# Reading a minibinder interface on a DUF4440 protein

One residue stands out at this binding site: a phenylalanine, the lone aromatic side chain on a helix rich in alanines, beside a loop carrying leucine and proline. The target is a DUF4440 domain-containing protein from Actinomycetes, and the binder is a helical design of 68 residues.

Target sequence: MTPTADRQCIQNRRIANTSRTLSSRRRRRTNRLEQDMTSHTTTTADAVAVVNAYGKALAAEDRAAIVALYAEDAEIIPENLPSLRSSAAIEAFYIATFNEINMQVTLQVKSAEVHDKFAVVRSEQPVMVTAKADGARIPSYFRELFVLRNTSAGWRICNYMFSQSPGQAETPA

Starting binder: MTERELELLADIIWLEYKINILEAKERRYLQYLEQGASEELVEAAKENFEAMRDRVEAQAERIIEKWG

Predicted structure:
Amino acid sequence: MTPTADRQCIQNRRIANTSRTLSSRRRRRTNRLEQDMTSHTTTTADAVAVVNAYGKALAAEDRAAIVALYAEDAEIIPENLPSLRSSAAIEAFYIATFNEINMQVTLQVKSAEVHDKFAVVRSEQPVMVTAKADGARIPSYFRELFVLRNTSAGWRICNYMFSQSPGQAETPA
Amino acid sequence: MTERELELLADIIWLEYKINILEAKERRYLQYLEQGASEELVEAAKENFEAMRDRVEAQAERIIEKWG
Repeated sequence: MTPTADRQCIQNRRIANTSRTLSSRRRRRTNRLEQDMTSHTTTTADAVAVVNAYGKALAAEDRAAIVALYAEDAEIIPENLPSLRSSAAIEAFYIATFNEINMQVTLQVKSAEVHDKFAVVRSEQPVMVTAKADGARIPSYFRELFVLRNTSAGWRICNYMFSQSPGQAETPA
Repeated sequence: MTERELELLADIIWLEYKINILEAKERRYLQYLEQGASEELVEAAKENFEAMRDRVEAQAERIIEKWG
């Protein structure tokens, strides 16, 4: 089974349709109607919106908002921990995180692709990490990979992996 | 899961995180010794390892006191 062949077939069908509407006014109207009729053309923006919501909740230390963005069978793949899979483990991970640090962050999406009911979104950006124990501020650079699934309730994170930039000094706090 | 059970799980996760960092720092120190790194690098790696060991031990003691 080859997902690439399925994508090629869909694209060929769209190309054939476009060749029949050549005026700029007809093309504009046709493109709007195709976007209005197929949620596929807006699904990338919707997946990115979930990642942006995650970043806002992370900066606000809003555990409930973060947990709500995960699928029920989701996985976090943290740097320096085994993978965490249960909803309880995921919630506890954010309890632990927010007990120990604050992160000043705005996620910067670098790429986003949708493949059927899955999306892959990459972000990377500076993060100021503040240790709550002593207020130490550690400039950091984090890279994230999100795999999201489009469910009946909307896009949800099913796998989340992150790491710090290579060569960054480890934080003593 | 109850709030108290989540707090315990959170404390265990954080301790495991610190232990994994400690193991990485120890590995770095041992690697520098094996490779014959400069005395400056070896001493810095040793200090980093020992400081993290002390932090892990202190955190483990706090968890035992809190939950024991």

All structures and outcomes here are computer predictions, and none is measured. Every swap is made in the binder, and each mutant is built on and compared with the current lead, initially the starting design.

## The middle of the first helix

Q: What happens on changing isoleucine 13 to serine, tryptophan 14 to phenylalanine, glutamate 16 to isoleucine and tyrosine 17 to phenylalanine? Ile13 rests against the target's Leu81, Ala92 and Phe93. Trp14 touches target Ala96 and hydrogen-bonds to Glu100. On the target loop, Glu16 meets Leu81 and Pro82, while Tyr17 meets Asn80 and Leu81.

A: Predicted affinity falls sharply, and the binder has no reliable placement. Serine offers little nonpolar surface and phenylalanine cannot donate tryptophan's hydrogen bond, but the effects cannot be separated.

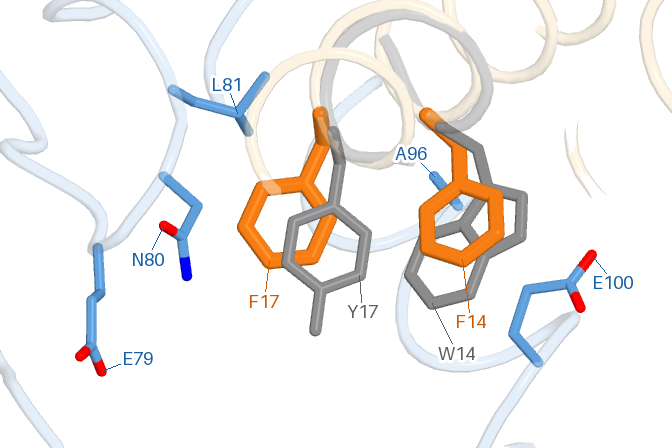
Tyrosine 17 and tryptophan 14 to phenylalanine, overlaid on the earlier pose near target Asn80, Leu81, Ala96 and Glu100, with old side chains gray, new ones orange and target residues blue. Dashes in these pictures mark polar contacts in a single prediction; the text counts only contacts that most of the models share.

Q: What about methionine 1 to proline, isoleucine 13 to phenylalanine, tyrosine 17 to leucine and arginine 55 to phenylalanine? Besides the contacts of Ile13 and Tyr17, this involves Met1, lying against target Ala88, and second-helix Arg55, which grazes target Pro172.

A: The mutant ranks far lower, with no trustworthy pose. All the new residues are nonpolar, so greasiness alone seems insufficient.

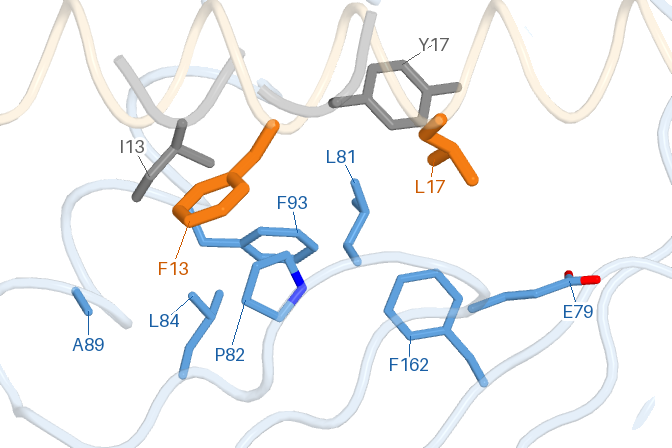
Isoleucine 13 to phenylalanine and tyrosine 17 to leucine, near target Leu81, Pro82 and Phe93.

Q: How does isoleucine 13 to phenylalanine fare with only arginine 55 to leucine alongside? Ile13 sits between the target's loop and helix, while Arg55 only brushes its tail.

A: The calculation strongly disfavors the pair and cannot place the binder convincingly. Since Arg55 makes so little contact, position 13 is the likelier cause. The space beside target Phe93 may suit isoleucine's compact, branched shape better than a ring.

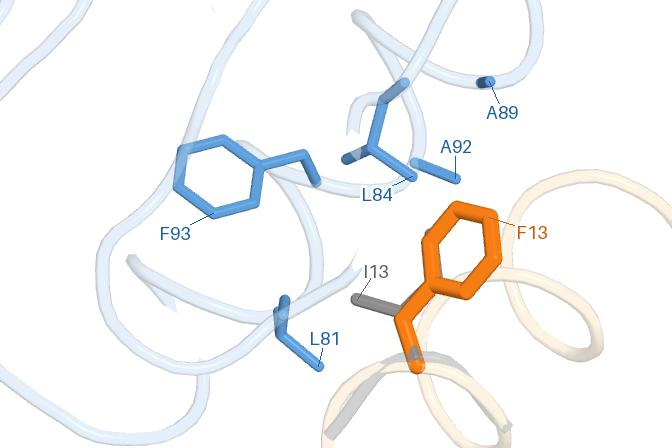
Isoleucine 13 to phenylalanine, among target Leu81, Leu84, Ala92 and Phe93.

Q: Next come methionine 1 to tyrosine, isoleucine 13 to proline, tryptophan 14 to phenylalanine and tyrosine 17 to tryptophan. The old residues span the target helix from Ala88 to Glu100 and reach loop residues Asn80 and Leu81. What results?

A: The combination is computed to be highly unfavorable, and its pose is uncertain. A mid-helix proline removes a backbone hydrogen bond, so Pro13 could distort the binding face.

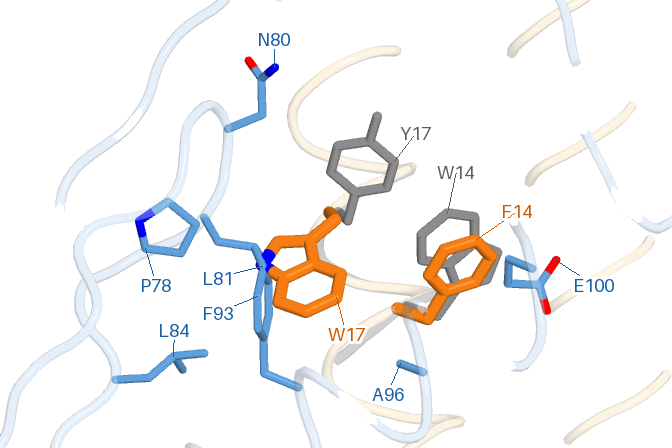
Tyrosine 17 to tryptophan and tryptophan 14 to phenylalanine, overlaid on the earlier pose near target Asn80, Leu81, Phe93 and Glu100.

## Along the target's loop and tail

Q: What follows from glutamate 16 to aspartate and lysine 25 to arginine? Glu16 lies on target Leu81 and Pro82, and Lys25 forms a salt bridge with target Glu170.

A: Predicted affinity drops steeply, although both charges are preserved. Asp16 keeps Leu81 but loses Pro82, and Arg25 only skims target residues 170 to 172, without the salt bridge. Reach and geometry probably matter as well as charge.

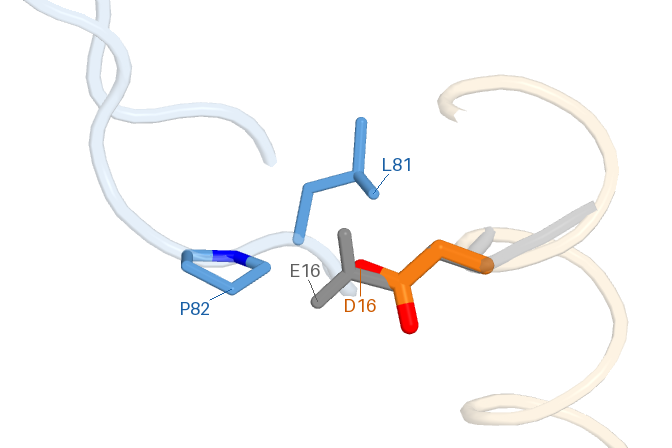
Glutamate 16 to aspartate, beside target Leu81 and Pro82.

Q: How about methionine 1 to isoleucine, isoleucine 13 to methionine, glutamate 16 to methionine and tyrosine 17 to valine? Met1 touches target Ala88, and the others all share target Leu81.

A: This mutant ranks much lower and lacks a dependable pose. Reshaping so much of the surface around Leu81 may spoil the fit, and valine is also a poor helix former.

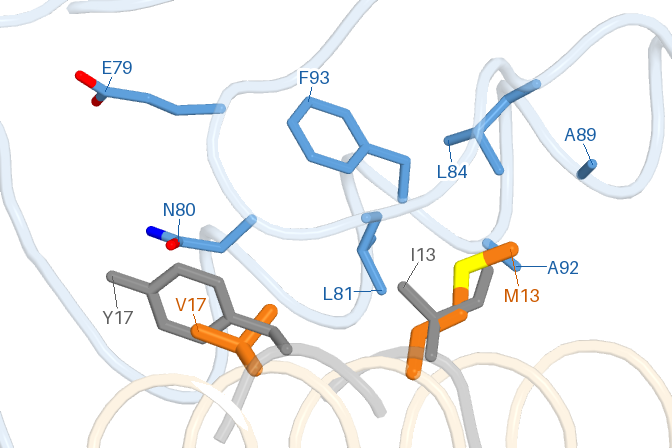
Isoleucine 13 to methionine and tyrosine 17 to valine, near target Asn80, Leu81 and Phe93.

Q: What do asparagine 20 to glutamine and arginine 55 to glutamine do? Asn20 nestles against target Asn80 and hydrogen-bonds to its backbone, while Arg55 lightly touches target Pro172.

A: The pair is disfavored by the calculation. Gln20 makes only glancing contact with Asn80, Gln55 has no lasting partner, and Trp14 slips off target Ala96. Glutamine's extra carbon may push its amide out of hydrogen-bonding position.

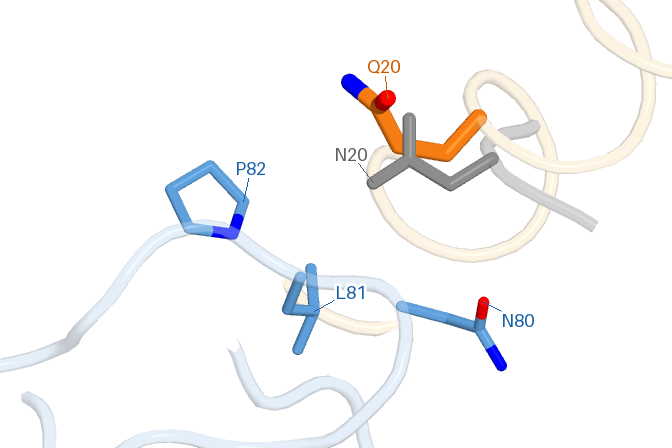
Asparagine 20 to glutamine, next to target Asn80, Leu81 and Pro82.

## The rim and the center

Q: What comes of methionine 1 to proline, isoleucine 12 to phenylalanine, lysine 18 to leucine and glutamate 61 to alanine? Met1 contacts target Ala88, and Lys18 hydrogen-bonds to the backbone of target Ala173. Ile12 and Glu61 have no regular target partners.

A: Predicted affinity rises sharply, and all four swaps enter the current lead. Pro1 just grazes Ala88, the other new residues make no consistent contact, and Trp14 loses both its Ala96 contact and its hydrogen bond to target Glu100. These contacts do not explain the gain, and no single swap can claim it.

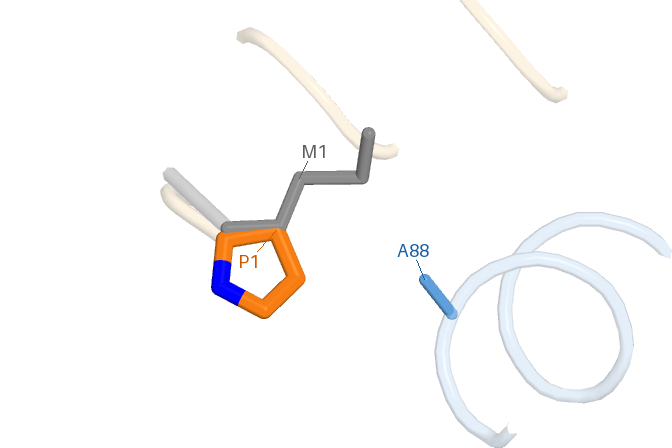
Methionine 1 to proline, beside target Ala88.

Q: How does the new lead respond to isoleucine 13 to arginine and glutamate 16 to alanine? Ile13 contacts target Leu81, Ala92 and Phe93, and Glu16 covers target Leu81 and Pro82.

A: The change is computed to be very unfavorable, leaving no credible pose. Arginine would bring a long, charged side chain into a nonpolar spot, and alanine is probably too short to cover the loop.

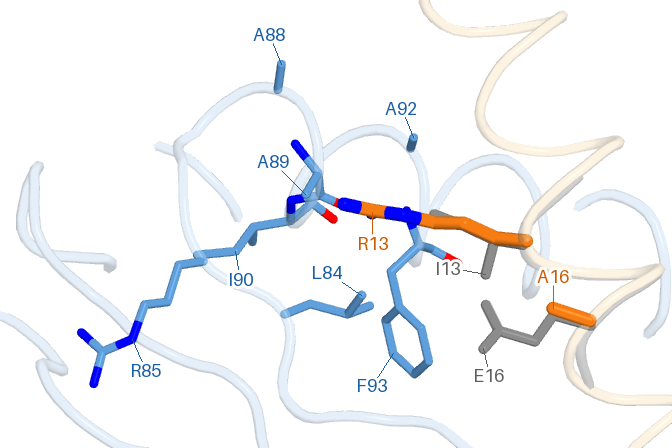
Isoleucine 13 to arginine and glutamate 16 to alanine, overlaid on the earlier pose near target Leu84, Ala89, Ala92 and Phe93.

## Along the target's helix

Q: What is the effect of leucine 9 to glutamate and glutamine 59 to lysine? Leu9 leans on target Ala92, while Gln59, on the second helix, has no stable target contact.

A: The mutant ranks higher and becomes the current lead, carrying both swaps forward. Glu9 still leans on Ala92, and Lys59 forms a salt bridge with target Glu100. The pose shifts, bringing Trp14 onto target Ala96 and Ile101, but also binder Asp11 near the like-charged Glu100. The salt bridge and added packing plausibly outweigh that repulsion, though neither swap is tested alone.

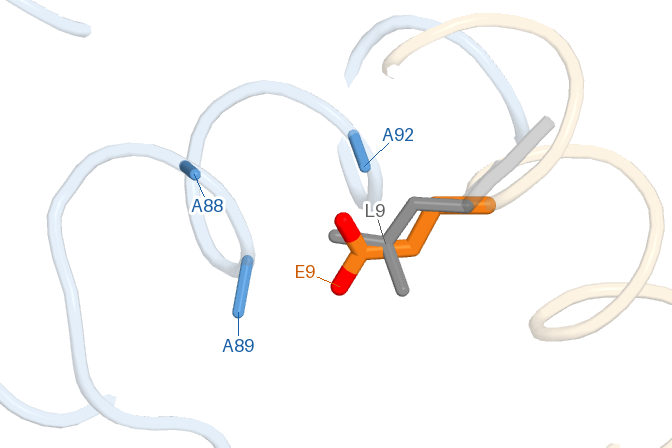
Leucine 9 to glutamate, near target Ala88, Ala89 and Ala92.

Q: What about leucine 6 to arginine and aspartate 11 to proline? Leu6 sits against target Ala88, Glu91 and Ile95, and Asp11 is near the negative charge of target Glu100.

A: The calculation disfavors this heavily and finds no reliable pose. Any relief from removing Asp11's charge is probably swamped by a proline within the helix, the loss of leucine's packing, or both.

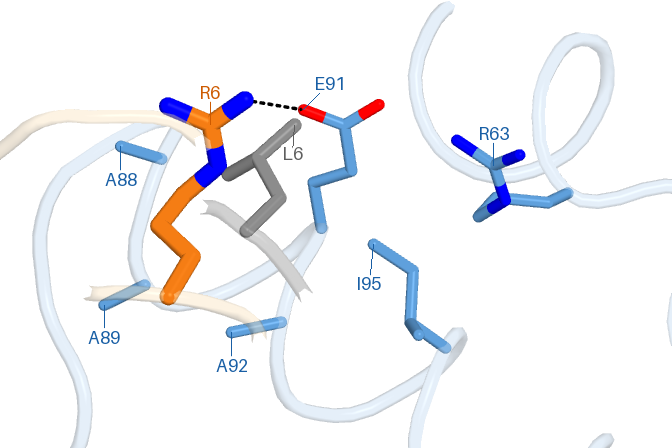
Leucine 6 to arginine, among target Ala88, Glu91 and Ile95.

Q: And glutamate 3 to arginine with leucine 6 to glutamate? In the current lead, Glu3 forms a salt bridge with the target's Arg63, and Leu6 covers target Ala88, Glu91 and Ile95.

A: Predicted affinity plunges, and the binder's position is unresolved. In the lead's pose, Arg3 would face Arg63 and Glu6 would face Glu91, so like-charge repulsion is a reasonable suspect.

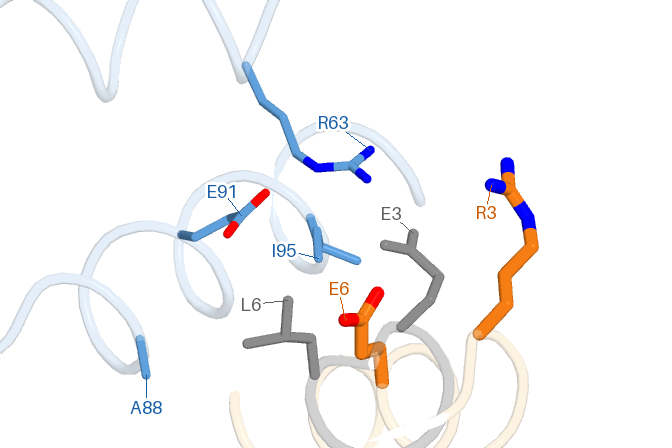
Leucine 6 to glutamate and glutamate 3 to arginine, near target Arg63, Glu91 and Ile95.

Q: What happens with proline 1 to methionine and tryptophan 14 to methionine? Pro1 brushes target Ala88, while Trp14 spreads across target Ala96, Glu100 and Ile101.

A: This mutant ranks lower. Met1 regains its hold on Ala88, but Met14 reaches only Glu100. Binder Lys59 and Arg62 lose their salt bridges to Glu100, and Asp11 is no longer near it. Tryptophan's broad ring may help seat this end of the interface.

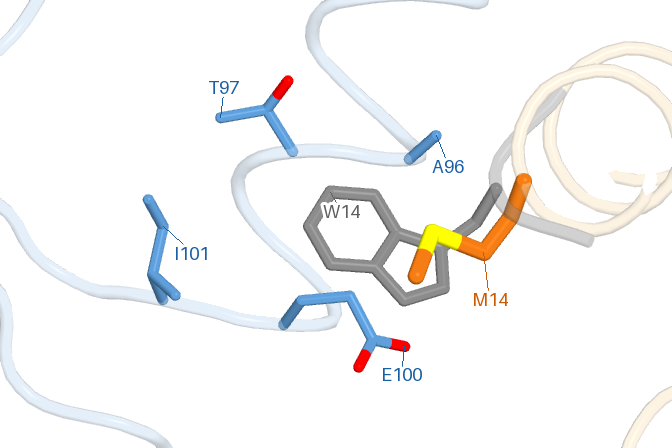
Tryptophan 14 to methionine, near target Ala96, Glu100 and Ile101.

## Between helix and loop

Q: What results from glutamate 9 to aspartate, tyrosine 17 to tryptophan, asparagine 20 to glutamine and isoleucine 21 to serine? Glu9 rests on target Ala92. The other three meet target Asn80, Asn20 through a hydrogen bond to its backbone, and Tyr17 also touches target Leu81.

A: The set is computed to be strongly unfavorable. Asp9 scarcely reaches Ala92, Trp17 keeps only Leu81, Gln20 skims Asn80, and Ser21 loses contact. Binder Ile13 also parts from Leu81, suggesting a looser grip on the whole loop.

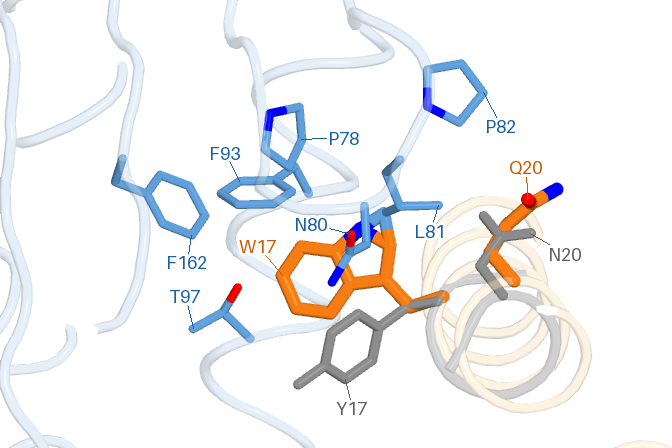
Tyrosine 17 to tryptophan and asparagine 20 to glutamine, near target Asn80, Leu81 and Phe93.

Q: How do tryptophan 14 to glutamate and glutamate 16 to tryptophan fare? Trp14 lies over target Ala96, Glu100 and Ile101, and Glu16 over target Leu81 and Pro82.

A: The mutant ranks far lower, with no convincing pose. Glu14 would trade a broad ring for a negative charge beside Glu100, while Trp16 may fit the loop poorly.

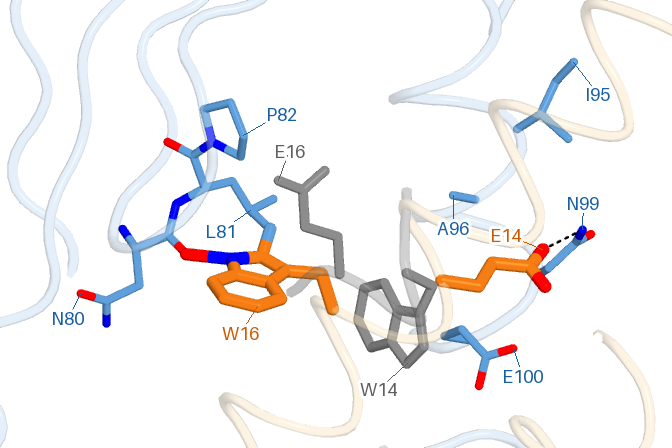
Tryptophan 14 to glutamate and glutamate 16 to tryptophan, near target Leu81, Pro82, Ala96 and Glu100.

## What the target wants

The best design carries Pro1, Glu9, Phe12, Leu18, Lys59 and Ala61. It ranks far above the start, and its interface is predicted with confidence.

Final binder: PTERELELEADFIWLEYLINILEAKERRYLQYLEQGASEELVEAAKENFEAMRDRVEAKAARIIEKWG

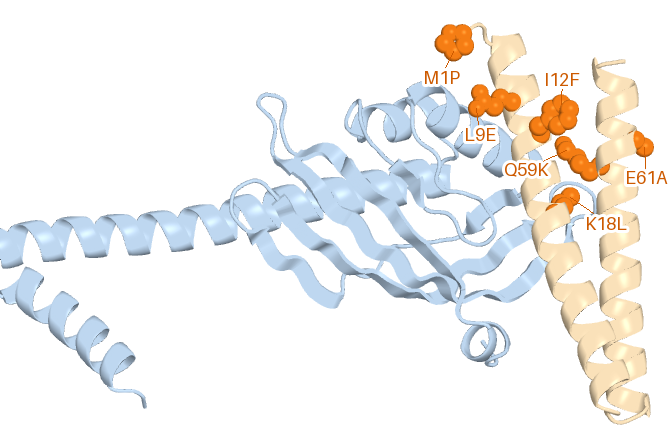
The final complex, with the target pale blue, the binder pale orange and side chains that differ from the start as orange spheres.

Every mutant combines swaps, so preferences at single positions are inferences. The predictions favor a nonpolar stripe on the binder's first helix: leucine at 6 against target Ala88 and Ile95, a small alanine at 10 over Ala92 and Ala96, isoleucine at 13 beside Leu81 and Phe93, and tryptophan at 14 across Ala96 and Ile101.

Along the target loop, they favor binder Glu16 reaching Pro82, Tyr17 covering Asn80 and Leu81, and Asn20 and Ile21 holding Asn80. At the edges, they favor complementary charges, with binder Glu3 facing the target's Arg63, and binder Lys59 and Arg62 facing its Glu100.

The calculation disfavors mutants that replace Ile13, put charge at 6 or 14, shorten Glu16, lengthen Asn20 or place proline inside the first helix. Both predicted gains leave Leu6, Ile13, Trp14 and the loop-facing residues in place and change the positions around them.